# Designing an antibody Fv against a DUF721 domain-containing protein from Vibrio

Target, a DUF721 domain-containing protein: MRLERIKEGEFKRLAQLKAFEGVLAQESSTVANKFHLIGVNFTQQVQYAVRAGRTDTLRAWRMDHLTTLIKSHGITRMEVRFSEKPDGS

Starting antibody Fv, heavy chain then light chain: VH: QVQLQQSGPGLVKPSQTLSLTCGISGDSITSKYTTWNWLRQSPSRGLEWLGRTYVNDSWKNDYAVSMKSRITINPDTSRNQFSLQLNSVTPEDTAVYYCARELQVDPEEPVYRMDVWGRGTLVTVSS VL: QSVLTQPPSASGTPGQRVTISCSGSSSNIEDNTVNWYQQVPGKPPKLLIYYNNKRPSGVSDRFSGSKSGTSASLAISGLQSEDEADYYCEADGDNSRAVVFGGGTKLTVL

A model of the two together, with the target as the first chain:
Amino acid sequence: MRLERIKEGEFKRLAQLKAFEGVLAQESSTVANKFHLIGVNFTQQVQYAVRAGRTDTLRAWRMDHLTTLIKSHGITRMEVRFSEKPDGS
Amino acid sequence: QVQLQQSGPGLVKPSQTLSLTCGISGDSITSKYTTWNWLRQSPSRGLEWLGRTYVNDSWKNDYAVSMKSRITINPDTSRNQFSLQLNSVTPEDTAVYYCARELQVDPEEPVYRMDVWGRGTLVTVSS
Amino acid sequence: QSVLTQPPSASGTPGQRVTISCSGSSSNIEDNTVNWYQQVPGKPPKLLIYYNNKRPSGVSDRFSGSKSGTSASLAISGLQSEDEADYYCEADGDNSRAVVFGGGTKLTVL
Repeated sequence: MRLERIKEGEFKRLAQLKAFEGVLAQESSTVANKFHLIGVNFTQQVQYAVRAGRTDTLRAWRMDHLTTLIKSHGITRMEVRFSEKPDGS
Repeated sequence: QVQLQQSGPGLVKPSQTLSLTCGISGDSITSKYTTWNWLRQSPSRGLEWLGRTYVNDSWKNDYAVSMKSRITINPDTSRNQFSLQLNSVTPEDTAVYYCARELQVDPEEPVYRMDVWGRGTLVTVSS
Repeated sequence: QSVLTQPPSASGTPGQRVTISCSGSSSNIEDNTVNWYQQVPGKPPKLLIYYNNKRPSGVSDRFSGSKSGTSASLAISGLQSEDEADYYCEADGDNSRAVVFGGGTKLTVL
């Protein structure tokens, strides 16, 4: 499955277009107690991870902040995945 | 106090490679949430971003589309510096070249800005 | 994508308020952040405003930034002779990793 790193504005736009078939909060392996936001489109075989600004660094939220963001985009279901192990970071 | 110190020749002949170096003091080139950028400024094109280097899980580069075929930016962690190489220069590459730190404070708050700049290096491309 | 358009010049008299506009070619300004830089002749650009309206430490509160729709604005109140400089806006587009600057505005203090 292809991974695309997009800014929050594009994530919002894709959410408004109902482009996501699933939404995932992935626990960060590098930022303690924070989560990355990923929209999934299984039909197109693509994942959209939200990046922090101009770099490939993934944006990471505290879960309560992420919940507020997701609700504001009309998303009512989200999978939460915890990090298994920080091998190789 | 973070400071950027530029070095490199100020005169380059057409078709040769322009090479500049930016040394970093008061910060590390591997600092999280920072990127290391080259820019240039000329009367005809104004202020122009050329590219950046940074480390996340591995070293990454982003280059301006117009420059991508000719530009290389290399980090040197042992010397805490980064370089610019621009191949096949022409007189249109004559400009003041700047290095700059782009700071991003927090992965949840992606507030980025170029807050520290080198003093600039005039590079003239002339036969 | 984003070409940032600024007026080439602006002017004011000491004590006045002046504004400098920055217009984008798309909604990218609306959905992204705008930074502003001041450049005094012979010196590198200096960060003046970031994240649309925030001032770094050491920048006078006479400088303020705002953003509305596809346009951003830098305001300078209580104009002083040392404010005579070039001013650049800066932004990126959606999914853009590139940095784009406006053409610059030369501010003259009359």

Residues are numbered sequentially along each chain as shown. The structures are computed models, and every statement about binding reflects the predicted quality of an interface, with no experiment behind it.

## Heavy-chain Thr35Ser + Pro110Ala

Owing to heavy-chain Thr35Ser + Pro110Ala, the complex was predicted to strengthen, so both mutations were carried into the parent sequence. Residue 35 lies in CDR-H1, where Thr and Ser alike made only slight contact with target Thr55. Residue 110 lies in CDR-H3. Pro110 had packed against target Ala52 and Arg59, whereas Ala110 kept only the Ala52 contact. The gains appeared elsewhere on the heavy chain: Tyr54 hydrogen-bonded to target Asp56, Lys60 packed against that same Asp56, and Tyr112 formed a hydrogen bond with target Lys7. Glu108 lost its packing on target His65. Perhaps the smaller side chain at 110 let its neighbors settle better, but the two mutations came together and their effects cannot be separated.

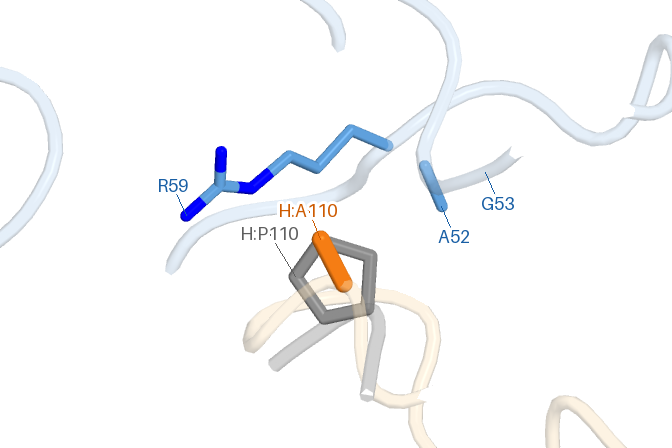
Close-up of heavy-chain Pro110Ala with target residues Ala52, Gly53 and Arg59; the old side chain is gray, the new one orange and the target blue. Here and below, any dashes link polar atoms that lie close in one sampled model; the description keeps to bonds found in a majority of the models.

## Light-chain Asp92Glu

Assuming the binder acquired light-chain Asp92Glu, the complex with the target was predicted to be less stable, and Asp92 was retained. This CDR-L3 residue formed salt bridges with target Lys7 and Arg54 in the parent sequence. The longer Glu92 kept Arg54 but exchanged Lys7 for target Arg51. Target Lys7 also lost hydrogen bonds from heavy-chain Tyr112 and light-chain Asn32, gaining only one from the backbone of light-chain Ser27. Charge was conserved here, so the likely problem was the extra length, which drew the acid away from Lys7.

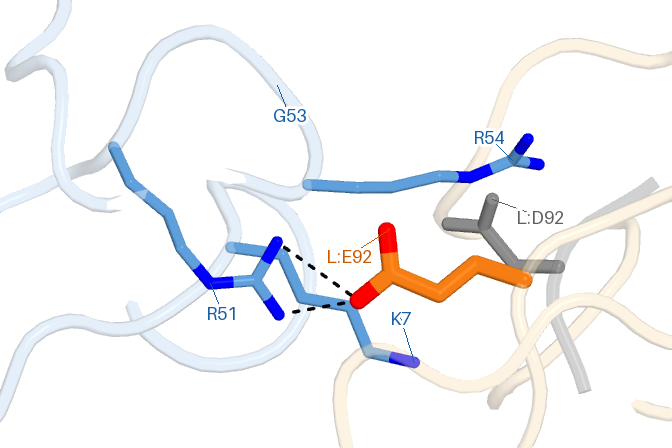
Close-up of light-chain Asp92Glu with target residues Lys7, Arg51, Gly53 and Arg54.

## Light-chain Asp92Gln

With light-chain Asp92Gln applied, binding to the target was presumably much reduced, and the parent sequence again stood unchanged. Gln92 is neutral. In place of the two salt bridges made by Asp92, it offered a hydrogen bond to target Arg54 and some packing against it, with nothing to Lys7. Heavy-chain Tyr112 lost its own hydrogen bond to Lys7, and heavy-chain Tyr54 lost the one to target Asp56. A few new contacts formed, including heavy-chain Glu108 against target His65, without rescuing the prediction. The loss of negative charge between two basic target residues probably accounts for much of the drop.

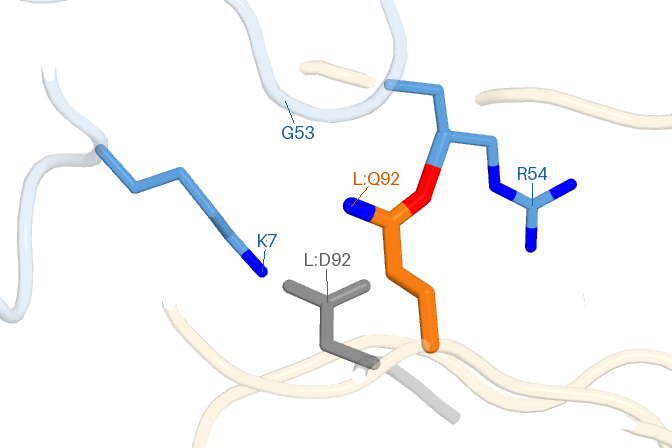
Close-up of light-chain Asp92Gln with target residues Lys7, Gly53 and Arg54.

## Light-chain Glu90Asp

As a result of light-chain Glu90Asp, affinity toward the target was predicted to be lost, and the mutation was dropped. Glu90, also in CDR-L3, made a salt bridge with target Arg54, and the shorter Asp90 still made it. The differences lay in the surroundings: heavy-chain Gln104 no longer packed against target Ala52, and light-chain Arg97 lost its hydrogen bond to the backbone of Arg54. The shorter acid may hold Arg54 less favorably, but with the salt bridge still present, the contacts explain this result only in part.

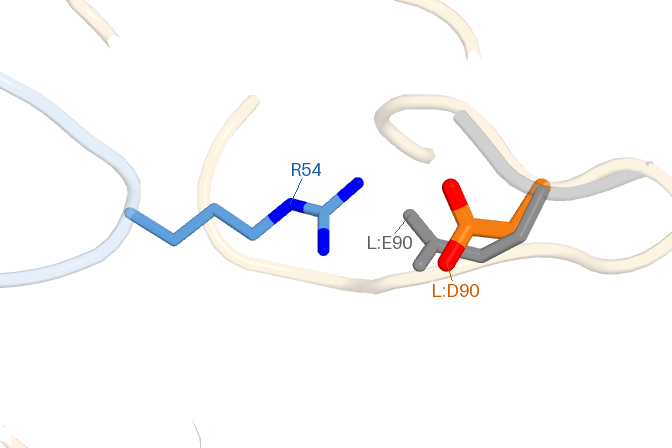
Close-up of light-chain Glu90Asp with target residue Arg54.

## Heavy-chain Asn56Lys

The thing to know about heavy-chain Asn56Lys is that it was predicted to weaken the interaction with the target considerably; Asn56 therefore stayed. In the parent sequence this CDR-H2 residue had only glancing contact with target Asp56 and Thr57. Lys56 packed against Asp56, yet no salt bridge formed between them, despite their opposite charges. Meanwhile heavy-chain Tyr54 lost its hydrogen bond to that aspartate. Heavy-chain Lys60 already paired with Asp56, so a second lysine may have been redundant. Even so, the listed contacts do not account for so large a fall.

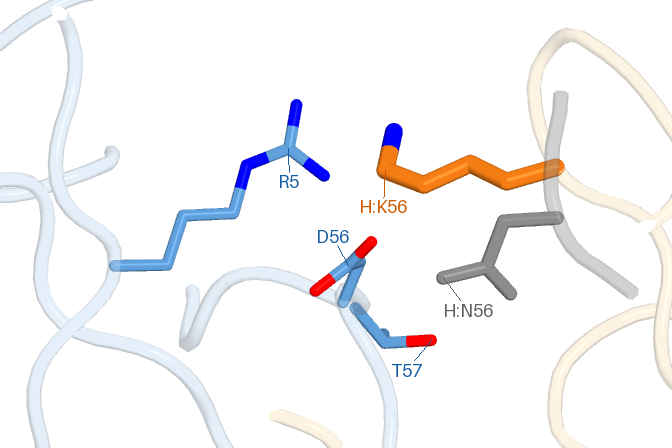
Close-up of heavy-chain Asn56Lys with target residues Arg5, Asp56 and Thr57.

## Heavy-chain Tyr112Trp + light-chain Arg97Lys

Owing to heavy-chain Tyr112Trp + light-chain Arg97Lys, the complex was predicted to weaken, and neither mutation was kept. Tyr112 in CDR-H3 had hydrogen-bonded to target Lys7 and packed on Lys7, Gly53 and Arg54. Trp112 gave up Lys7, packing instead on Gly53, Arg54 and Thr55 and hydrogen-bonding to the backbone of Ala52. In CDR-L3, Lys97 preserved the salt bridge that Arg97 made with target Asp56, but not its hydrogen bond to the backbone of Arg54. The lost polar contacts offer a plausible reason, though this variant cannot say which mutation did more harm.

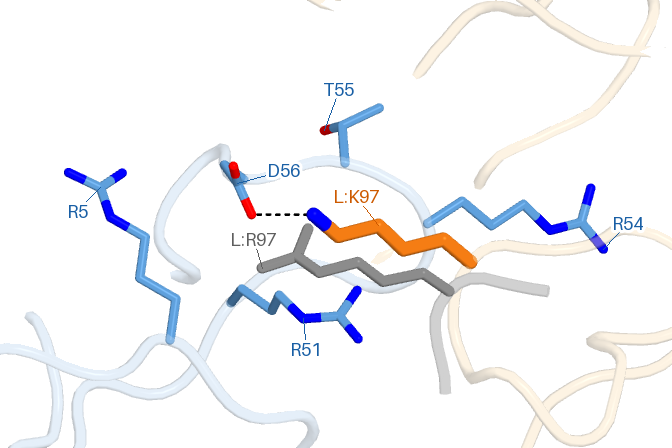
Close-up of light-chain Arg97Lys with target residues Arg5, Arg51, Arg54, Thr55 and Asp56.

## Heavy-chain Glu108Asp

Assuming the binder acquired heavy-chain Glu108Asp, the complex with the target was predicted to be far less stable, and Glu108 remained in place. This CDR-H3 residue made a salt bridge with target Lys34, a hydrogen bond to His65 and a backbone hydrogen bond to Arg59, while packing on Ala60 and Trp61. Asp108 retained all the polar contacts and added a hydrogen bond to the backbone of Arg62, but its packing moved from Ala60 and Trp61 to His65. Contacts by heavy-chain Tyr54 to Asp56 and Tyr112 to Lys7 also disappeared. The shorter side chain probably fills this part of the interface less well.

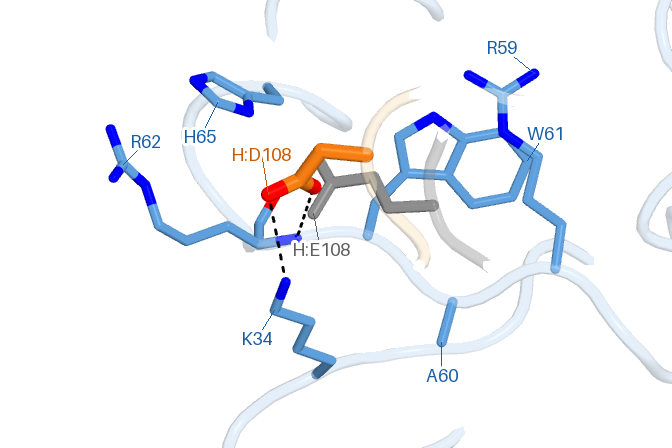
Close-up of heavy-chain Glu108Asp with target residues Lys34, Arg59, Ala60, Trp61, Arg62 and His65.

## Light-chain Ser96Asp

With light-chain Ser96Asp applied, binding to the target was presumably maintained at about the same level, and the parent sequence was left as it was. Ser96, in CDR-L3, packed on target Lys7 and hydrogen-bonded to Arg51. Asp96 kept the packing and turned the hydrogen bond into a salt bridge, as its negative charge allows. Heavy-chain Glu108 gained packing on target His65, while heavy-chain Tyr54 lost its hydrogen bond to Asp56. The added charge pair may have been offset by that loss.

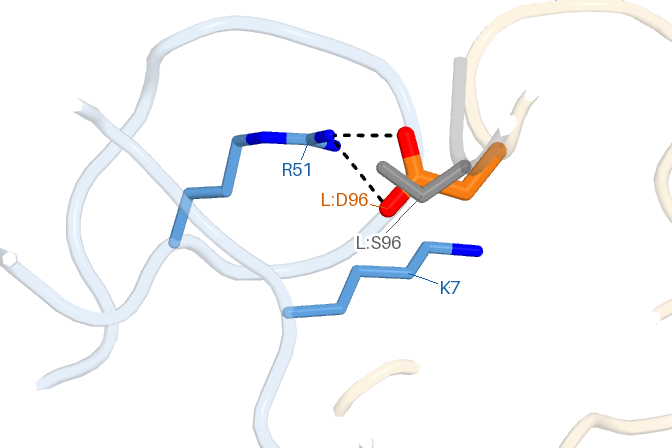
Close-up of light-chain Ser96Asp with target residues Lys7 and Arg51.

## Heavy-chain Gln104Leu

As a result of heavy-chain Gln104Leu, affinity toward the target was predicted to be gained, and Leu104 joined the parent sequence. Gln104, in CDR-H3, had packed on target Ala52; Leu104 packed on both Ala52 and Thr57. Around it, heavy-chain Arg52 gained a hydrogen bond to the backbone of target Arg54, and heavy-chain Asp57 a salt bridge with target Arg5. Heavy-chain Tyr112 exchanged its hydrogen bond to Lys7 for one to the backbone of Ala52. Some contacts with target Asp56 were lost. A nonpolar side chain likely suits this packing position better than a polar amide.

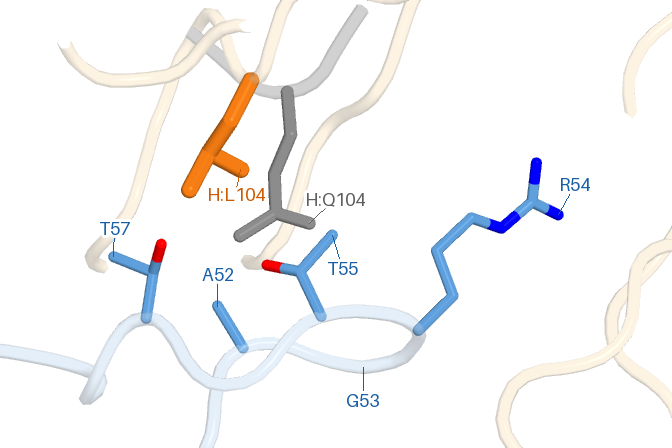
Close-up of heavy-chain Gln104Leu with target residues Ala52, Gly53, Arg54, Thr55 and Thr57.

## Light-chain Val99Lys

The thing to know about light-chain Val99Lys is that it was predicted to weaken the interaction with the target, so Val99 was kept. Val99 sits in CDR-L3 and packed against target Arg54. Lys99 lost that packing and placed a second positive charge near the arginine. Heavy-chain Tyr112 also lost a hydrogen bond to the backbone of target Thr55. Repulsion between like charges is the probable cause.

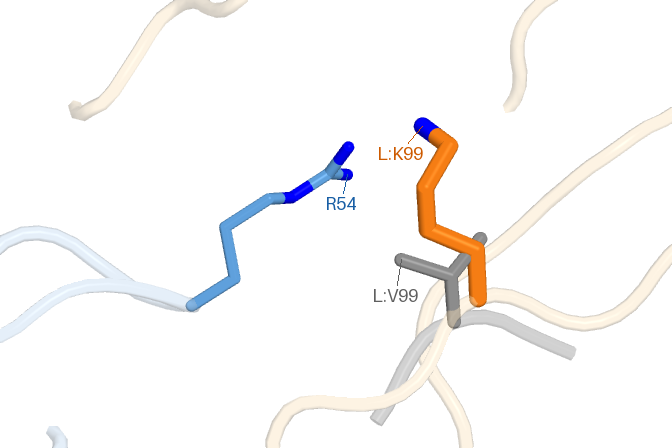
Close-up of light-chain Val99Lys with target residue Arg54.

## Light-chain Asn95Gly

Owing to light-chain Asn95Gly, the complex was predicted to stay much as before, and the mutation was not carried forward. Asn95, in CDR-L3, had no lasting contact with the target, and Gly95 only grazed Arg51. Light-chain Asp92 gained some packing on target Arg54. With so little contact at position 95 to begin with, a small effect is unsurprising.

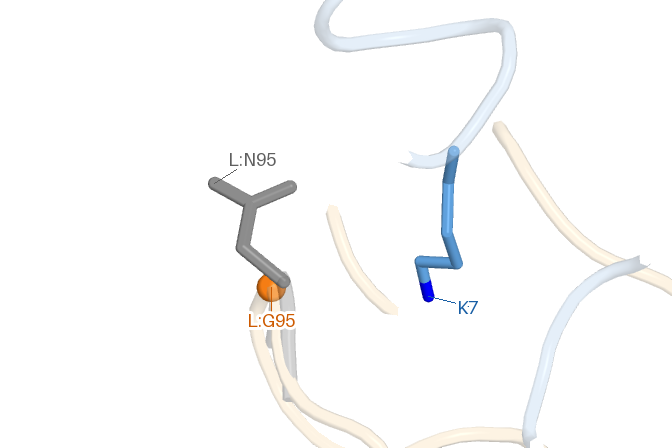
Close-up of light-chain Asn95Gly with target residue Lys7.

## Heavy-chain Tyr54Phe + light-chain Asp92Ala

Assuming the binder acquired heavy-chain Tyr54Phe + light-chain Asp92Ala, the complex with the target was predicted to be much less stable, and both original residues stayed. Tyr54, in CDR-H2, packed on target Thr55 and Asp56 and hydrogen-bonded to the backbone of Asp56. Phe54, which lacks the hydroxyl, kept only the Thr55 packing. Ala92 lost both salt bridges, to Lys7 and Arg54. Each mutation removed polar contacts, so either could have contributed; their shares remain unknown.

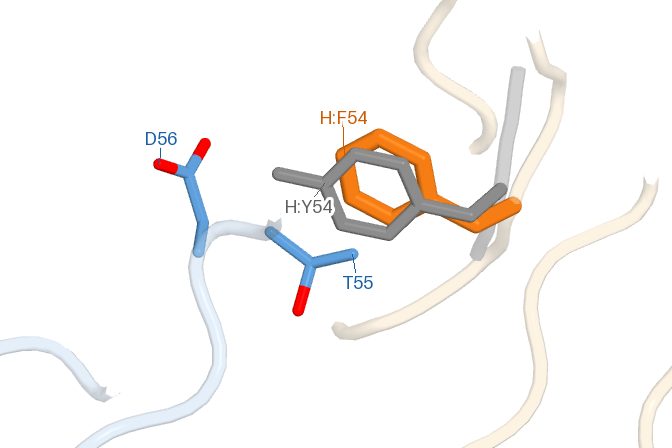
Close-up of heavy-chain Tyr54Phe with target residues Thr55 and Asp56.

## Light-chain Ser96Asp, with heavy-chain Leu104 present

With light-chain Ser96Asp applied to the newer parent sequence, binding to the target was presumably maintained once more, and Ser96 was retained. This time both Ser96 and Asp96 made only passing contact with target Lys7 and Arg51, and no salt bridge formed. Heavy-chain Asn56 gained packing on target Asp56. An acid near two basic residues is reasonable chemistry, but here it found no firm partner.

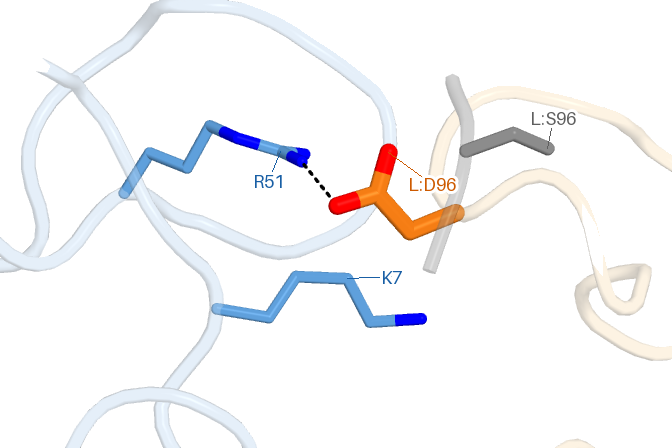
Close-up of light-chain Ser96Asp, in the parent carrying heavy-chain Leu104, with target residues Lys7 and Arg51.

## Light-chain Asn32Gln

As a result of light-chain Asn32Gln, affinity toward the target was predicted to be neither gained nor lost, and Asn32 was kept. Asn32, in CDR-L1, hydrogen-bonded to target Lys7; the longer Gln32 merely brushed against it. Heavy-chain Asn56 again picked up packing on target Asp56. The hydrogen bond from position 32 seems dispensable, possibly because light-chain Asp92 still paired with Lys7.

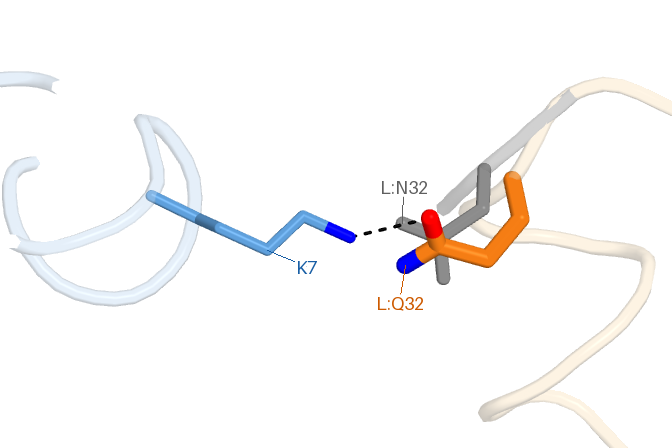
Close-up of light-chain Asn32Gln with target residue Lys7.

## Heavy-chain Pro107Leu

The thing to know about heavy-chain Pro107Leu is that it was predicted to strengthen the interaction with the target, and Leu107 entered the parent sequence. Pro107, in CDR-H3, lightly touched target Ala52, Leu58, Arg59 and Ala60. Leu107 touched these and also Val31 and Thr57, still lightly. Heavy-chain Ala110 gained packing on Arg59. The larger nonpolar side chain may simply cover more of this surface, although such light contacts leave the reason uncertain.

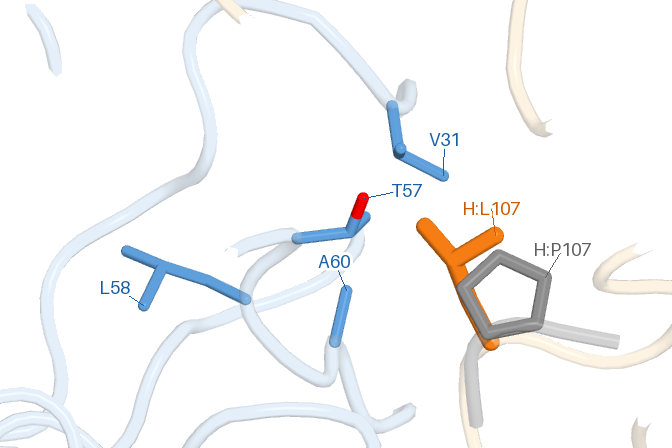
Close-up of heavy-chain Pro107Leu with target residues Val31, Thr57, Leu58 and Ala60.

## Light-chain Asp94Ser

Owing to light-chain Asp94Ser, the complex was predicted to remain about as it was, and Asp94 stayed. Asp94, in CDR-L3, lay near target Glu10, an unfavorable pairing of like charges. Ser94 removed that charge but made no steady contact of its own. The repulsion was probably too weak to matter much.

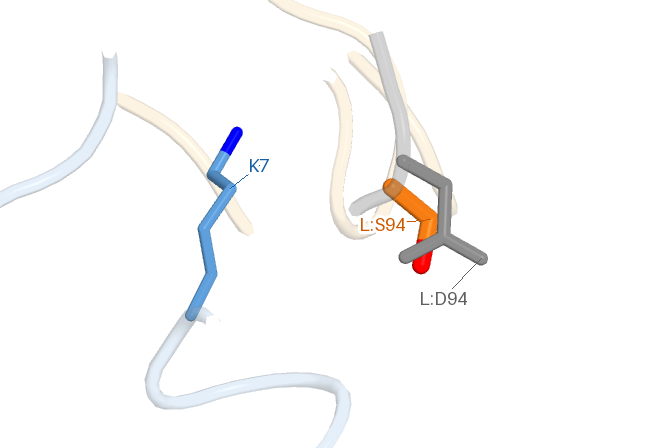
Close-up of light-chain Asp94Ser with target residue Lys7.

## The final design

The best design carried four heavy-chain mutations, Thr35Ser, Gln104Leu, Pro107Leu and Pro110Ala, on an unchanged light chain. It was predicted to bind far better than the starting antibody, through an interface modelled with confidence.

Final antibody Fv, heavy chain then light chain: VH: QVQLQQSGPGLVKPSQTLSLTCGISGDSITSKYTSWNWLRQSPSRGLEWLGRTYVNDSWKNDYAVSMKSRITINPDTSRNQFSLQLNSVTPEDTAVYYCARELLVDLEEAVYRMDVWGRGTLVTVSS VL: QSVLTQPPSASGTPGQRVTISCSGSSSNIEDNTVNWYQQVPGKPPKLLIYYNNKRPSGVSDRFSGSKSGTSASLAISGLQSEDEADYYCEADGDNSRAVVFGGGTKLTVL

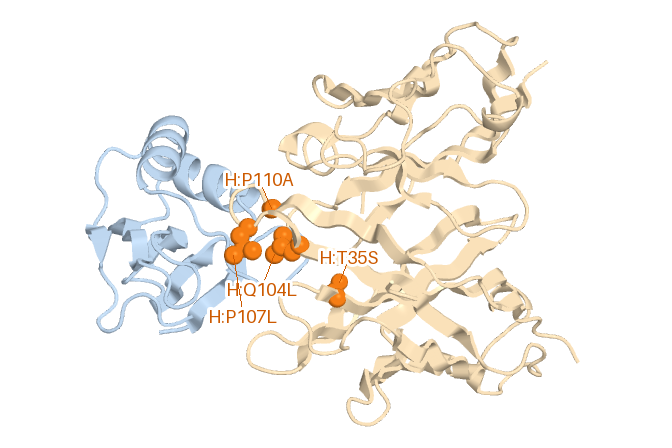
The whole final complex, with the target pale blue, the binder pale orange and the side chains that differ from the start shown as orange spheres.

## What this target wants from a binder

The predictions favor acids of the right length against the target's basic residues. Light-chain Asp92 serves Lys7 and Arg54: Glu was worse and Gln far worse, while Ala was far worse in company with heavy-chain Tyr54Phe. Light-chain Glu90 also pairs with Arg54, and heavy-chain Glu108 reaches Lys34 and His65 while packing on Ala60 and Trp61. Shortening either to Asp was unfavorable, so matching charge alone was not enough.

In CDR-H3, nonpolar side chains are favored at heavy-chain positions 104 and 107, facing target Ala52, Thr57 and their neighbors. Ala at position 110 is compatible with this arrangement, though its own benefit was never separated from that of Thr35Ser.

Target Asp56 is served by heavy-chain Lys60 and light-chain Arg97, with heavy-chain Tyr54 hydrogen-bonding to its backbone. Another lysine, at heavy-chain position 56, was strongly disfavored. Keeping Tyr54, Tyr112 and Arg97 is the cautious choice, since they were changed only in pairs. Near target Arg54, added positive charge is best avoided: light-chain Val99 was preferred to Lys.

Light-chain positions 32, 94, 95 and 96 tolerated the changes tried, which makes them reasonable places to adjust other properties, but less promising places to look for predicted affinity.